Biochemist: The target is a xylose isomerase-like TIM barrel domain-containing protein from Lachnospiraceae.

Target sequence: MGITICIENLYDSVGGHLVEGPCCNARKASERMDQFNERYRAEVLGFCFDTGHANIAGIDFERFITTLGSRLKVLHIHDNDGVSDLHQIPFTFTKTRENLSSTDWDGFVRGLKKIRFDGVLSFETAPVLTAFPEEMKEQVLRFIAEIGEYFCGY

Starting minibinder: MSENAGILVNLSHGNKLALLFRDKKGAELIFEFDLEKEELKILYASGFDEKSRKRALEVIRDDLIEFLKKRGKSEEEIKEIVDKVLDKIKKVI

Modelled complex:
């Protein structure tokens, strides 16, 4: 079994505003990965889906995940306000006004269930380390892990 | 049916890494690593069978490599540090 390298959906910055970046079209990314992997007769490329970048780009989580299917190997999970790359704990920006977009965690869960995701849920919430007292660190790690269990249906 | 999903929680800042691994079989590992001191502290380790151990070592290796790359370590330094950390983790899982 060879080494798999993951490509990732990214954001760009235009005039100080974060916008959609590379690899935000799941169909095109899947076609390119399939062509590359067939050329080398191995699963050299996989996909890492970043929920924060996807929220900034306005990506439909369920459709994106479903389109990637088994090509999806890793999740980079964190939350933001749809404007800044804040790397916060999921659900901290879910909501609040009727007409404001929020991270589509329901679509995320539905997508993961549809493809029976069995890869890695990797939480990228580094700013949380400095937000809580040191003595709470283990509790915070375990709480975030419980969110992971909620997402993958433990 | 399918392989178990792994959950990885990474709280890294500066030269410090706090990491939790958990899978569906009940395996759990929590550790802290201080890159400046090169000090590993195992906070919790339980529930590992052979498959869980293999999965955990693979994902932790990848995460450690990324952590060290972001901090400007050479490929040789990364190999030395990762091997040392994983050797210590292997003793408890």
């Amino acid at each position: 079994m060879g080494i798999t390298i993951c490509i990732e959906n990214l954001y760009d910055s235009v005039g100080g505003h974060l916008v959609e970046g590379p690899c935000c079209n799941a169909r095109k990314a899947s076609e390119r990965m399939d062509q590359f992997n067939e050329r080398y007769r191995a699963e050299v490329l996989g996909f890492c889906f970043d929920t924060g970048h996807a929220n900034i780009a306005g990506i439909d989580f369920e459709r994106f995940i479903t389109t990637l299917g088994s090509r999806l190997k890793v999740l980079h999970i964190h939350d933001n306000d749809g404007v800044s790359d804040l790397h916060q704990i999921p659900f901290t920006f879910t909501k609040t006004r009727e007409n404001l977009s929020s991270t589509d965690w329901d679509g995320f869960v539905r997508g993961l269930k549809k493809i029976r995701f069995d890869g890695v849920l990797s939480f990228e919430t580094a700013p949380v380390l400095t937000a809580f007292p040191e003595e709470m660190k283990e509790q915070v790690l375990r709480f975030i892990a419980e969110i992971g269990e909620y997402f993958c249906g433990y | 049916m399918s392989e178990n999903a792994g959950i990885l929680v990474n709280l890294s800042h500066g030269n410090k890494l706090a990491l939790l691994f958990r899978d569906k079989k009940g395996a759990e590992l929590i550790f802290e690593f201080d890159l400046e001191k090169e000090e590993l502290k195992i906070l919790y380790a339980s529930g590992f069978d052979e498959k869980s151990r293999k999965r955990a070592l693979e994902v932790i290796r990848d995460d450690l490599i990324e952590f060290l790359k972001k901090r400007g370590k050479s490929e040789e330094e990364i190999k030395e540090i990762v091997d040392k950390v994983l050797d210590k983790i292997k003793k408890v899982i």

All structures and binding effects here are computed, not measured.

The first design is L20→V. Binder L20, on the second strand, packs against target helix residues L141, R142 and A145. Which is predicted to bind more tightly, variant or original?

Structural biologist: The original, by far. The variant has no reliable pose, perhaps because valine is too short to cover that patch.

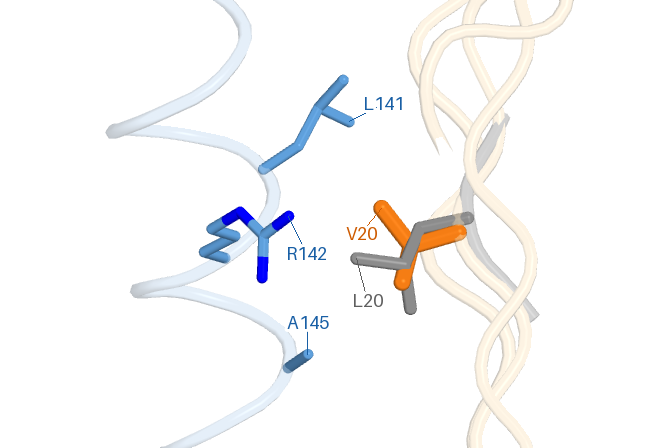
L20→V beside target L141, R142 and A145, with the old side chain gray, the new one orange and target residues blue. Only one of the repeated predictions is pictured each time, with dashes for its possible hydrogen bonds; some don't hold up in repeat predictions, and the text doesn't count them.

Biochemist: Next is V9→L/R22→I. First-strand V9 touches target L141, I144 and A145; second-strand R22 forms salt bridges with target E146 and E149. Which way does predicted affinity shift?

Structural biologist: Sharply downward, with no trustworthy pose. Leucine may crowd the site and isoleucine cannot form salt bridges, but their effects can't be separated.

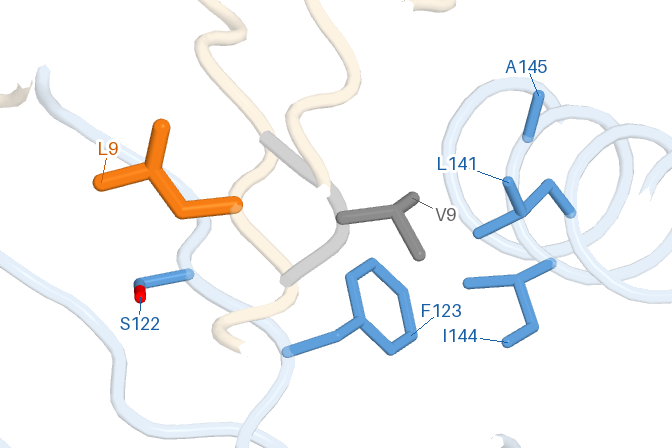
V9→L near target F123, L141, I144 and A145.

Biochemist: Binder K24, in a loop, rests on target Y154. Does K24→S hurt predicted binding?

Structural biologist: No, it helps, and becomes the running best. Serine still touches Y154, while binder M1 and E32 gain packing on target C152 and K137, respectively. The local contacts don't explain the gain.

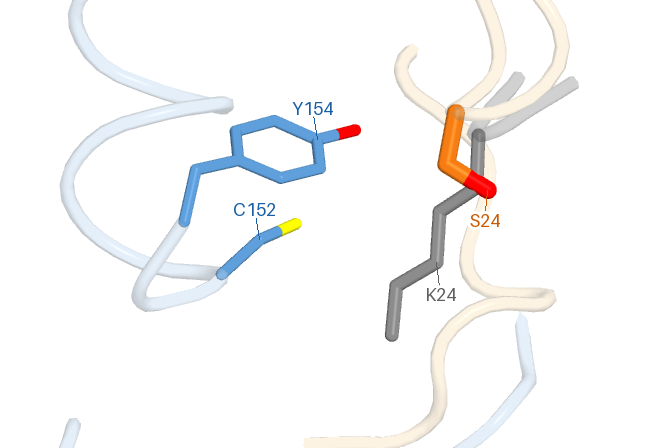
K24→S near target C152 and Y154.

Biochemist: On that background, binder L20 still covers target L141, R142 and A145. Is L20→V or the running best predicted to bind more tightly?

Structural biologist: The running best, by a wide margin. Valine reaches only L141, suggesting that leucine's length helps seat the binder on the helix.

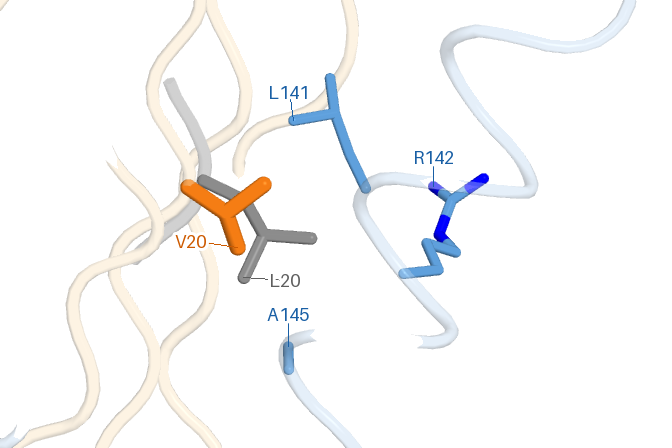
L20→V with target L141, R142 and A145.

Biochemist: And L20→G, at that same helix contact? Where does predicted affinity go?

Structural biologist: Steeply down, and the pose is uncertain. Glycine offers no side chain for packing and may also loosen the strand.

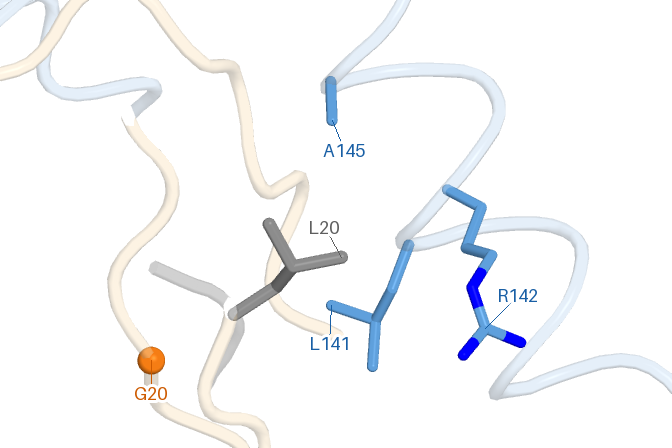
L20→G laid onto the earlier design's pose, beside target L141, R142 and A145.

Biochemist: Binder V9 sits against target L141, I144 and A145. Is V9→I expected to hurt binding?

Structural biologist: Yes, badly. Isoleucine keeps those partners and adds target F123, but binder A18 and E32 lose target K137, salt bridge included. An extra methyl in a snug site may displace the neighbouring strands.

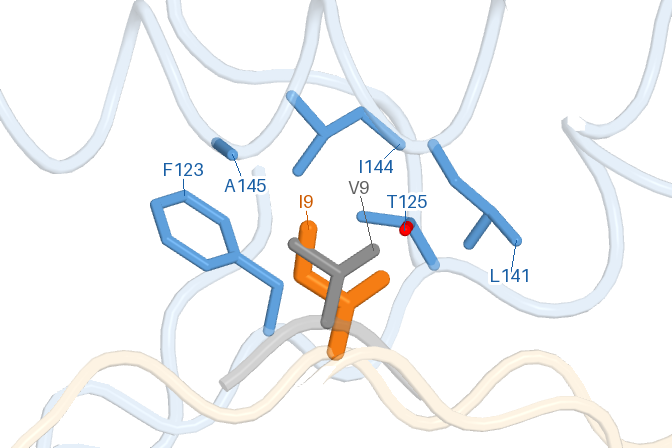
V9→I among target F123, L141, I144 and A145.

Biochemist: D63, on the binder's helix, grazes target S122. Which has the better predicted affinity, D63→Q or the running best?

Structural biologist: The running best. Glutamine also just brushes S122, and binder V59 loses target V120. The helix may shift, though the contacts offer little explanation.

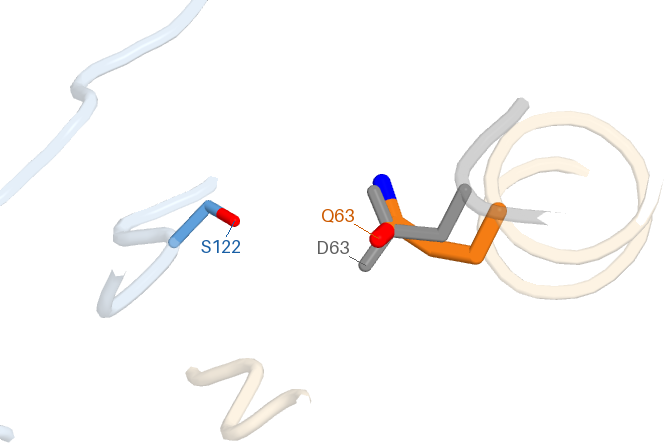
D63→Q near target S122.

Biochemist: Now L8→V/H13→F, both on the first strand. L8 pairs its backbone with target L121 and F123 and touches S122; H13 touches target T130. What happens to predicted affinity?

Structural biologist: It is about unchanged, so neither substitution is kept. Both retain their contacts, and valine adds target V120. Backbone pairing plausibly tolerates this strand-friendly residue, though opposing effects could cancel.

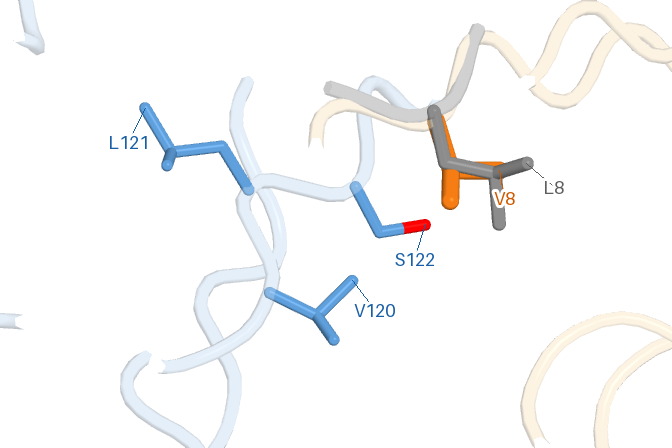
L8→V beside target V120, L121 and S122.

Biochemist: First-strand I7 packs against target F123, A145, G148 and E149. Does I7→L weaken predicted binding?

Structural biologist: Yes, it does. Leucine keeps only A145 and G148. It is the same size but branches farther from the backbone, which probably fits less well between the target's strand and helix.

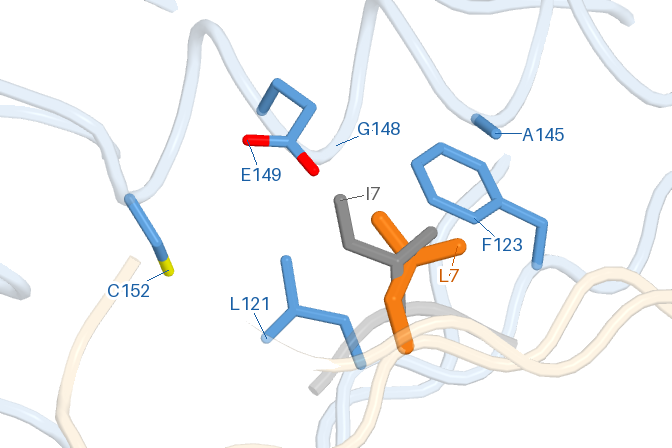
I7→L near target F123, A145, G148 and E149.

Biochemist: Binder H13 touches target T130. Between H13→E and the running best, which is predicted to hold more tightly?

Structural biologist: H13→E, which is carried forward. Glutamate touches target L129 as well as T130. No salt bridge appears, so its flexible chain may simply fit better than the ring.

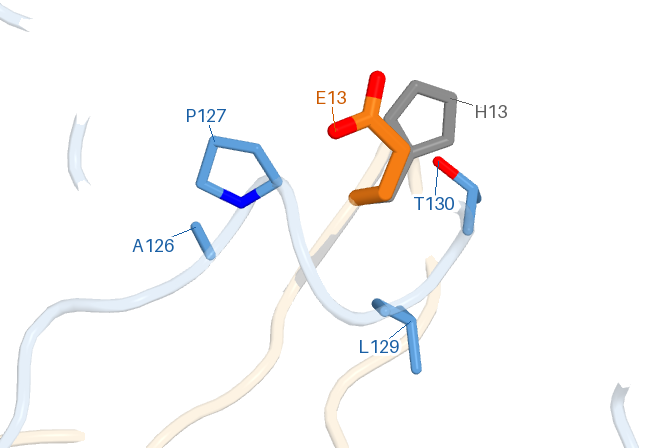
H13→E near target L129 and T130.

Biochemist: Take L20→A, where leucine spans target L141, R142 and A145. Does predicted affinity rise or fall?

Structural biologist: It falls a long way. Alanine touches only L141, and binder L11, E13 and I30 lose target V128, L129 and E138, respectively. In this background, the helix contact seems to need leucine's bulk.

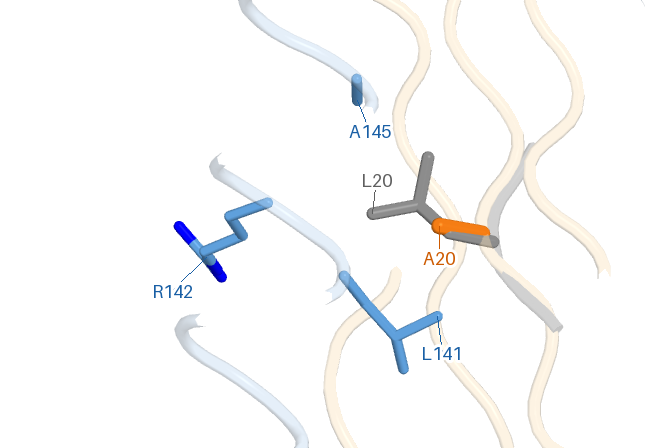
L20→A beside target L141, R142 and A145.

Biochemist: What about G6→L/L20→A? First-strand G6 makes backbone hydrogen bonds with target G119 and L121, and L20 covers the same helix patch. Does the pair hurt predicted binding?

Structural biologist: No, it helps, and both substitutions enter the running best. L6 keeps the hydrogen bonds and adds packing on target V120; A20 still touches only L141. Because L20→A alone does so poorly, G6→L accounts for the rescue. Leucine probably steadies the strand and supplies a hydrophobic anchor, making a small residue at 20 tolerable.

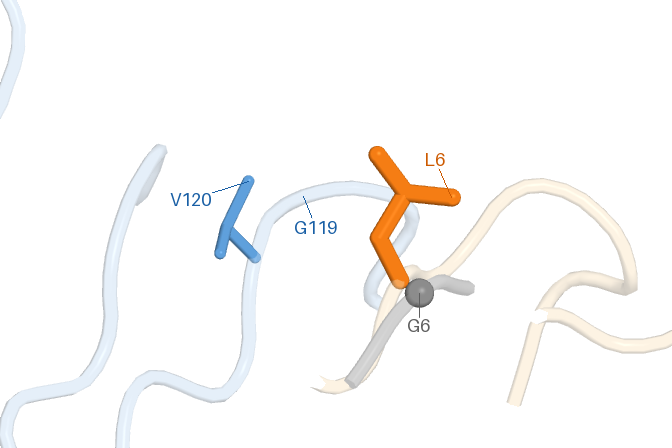
G6→L beside target G119 and V120.

Biochemist: In the running best, L8 packs on target V120 and S122, while E13 only skims target L129 and T130. Is that design or L8→R/E13→Q predicted to bind more tightly?

Structural biologist: The running best, by a lot. Arginine keeps the contacts and adds a hydrogen bond to S122; glutamine remains peripheral. Binder L11 loses target V128. A charge beside hydrophobic V120 may be costly, but either substitution could be responsible.

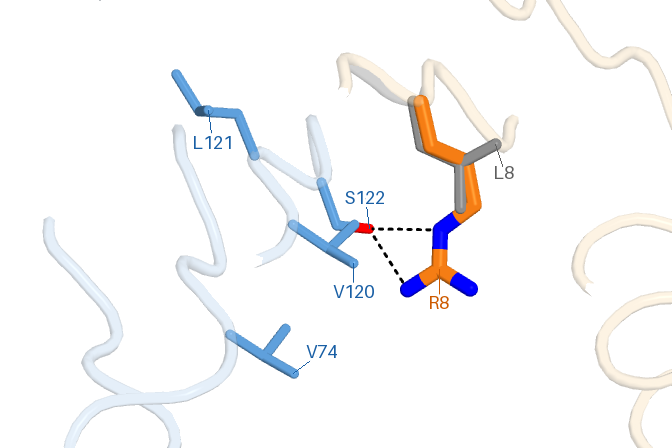
L8→R near target V74, V120, L121 and S122.

Biochemist: Binder R22 packs on target A145 and E149 and forms a salt bridge with E149, although it lies near the like-charged target R142. How does R22→H shift predicted affinity?

Structural biologist: Strongly downward. Histidine keeps A145 but offers E149 only a hydrogen bond. Shorter and mostly neutral, it probably cannot replace the charge pair.

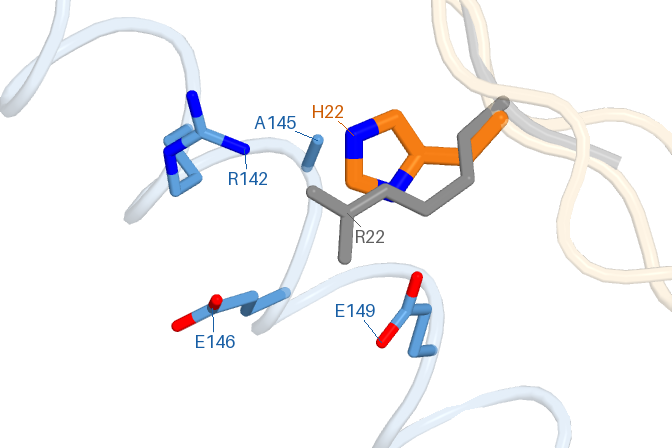
R22→H near target R142, A145, E146 and E149.

Biochemist: Consider A5→R/L6→Q. Loop residue A5 touches target D118 and hydrogen-bonds through its backbone to target Y154; L6 packs on target V120. Is predicted binding harmed?

Structural biologist: Yes, so the running best stands. Arginine gains target L121 and C152 but loses the Y154 bond, while glutamine keeps leucine's contacts. Binder M1 loses target L112, F117 and C152. Arginine may displace the N-terminus, or glutamine may suit V120 less; the pair leaves that open.

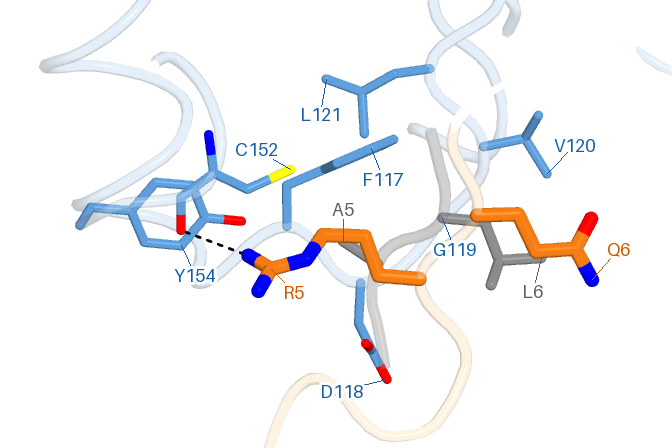
A5→R/L6→Q near target D118, V120, L121, C152 and Y154.

Biochemist: Which design is best overall?

Structural biologist: G6→L/H13→E/L20→A/K24→S, predicted to bind far better than the start, with a confidently modelled interface.

Its sequence: MSENALILVNLSEGNKLALAFRDSKGAELIFEFDLEKEELKILYASGFDEKSRKRALEVIRDDLIEFLKKRGKSEEEIKEIVDKVLDKIKKVI

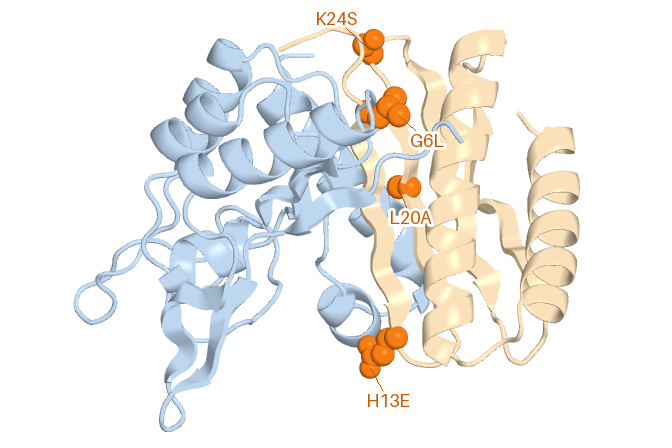
The final complex, with the target pale blue, the binder pale orange and side chains that differ from the start as orange spheres.

Biochemist: So what does this target want from a binder?

Structural biologist: The predictions favor a strand that pairs, through binder positions 6, 8 and 10, with the backbone of target G119, L121 and F123. Leucines at 6 and 8 cover target V120. Isoleucine at 7 and valine at 9 fit against the helix around target A145, and L11 packs near target L129 and L141.

They also favor arginine at 22 for target E149, glutamate over histidine at 13, serine over lysine at 24, and aspartate over glutamine at 63. Avoid reshaping 7, enlarging 9 or losing the charge at 22, and be wary of arginine at 5 or 8, each tried only within a pair. Avoid shrinking L20 on its own: alanine there is tolerated only alongside leucine at 6.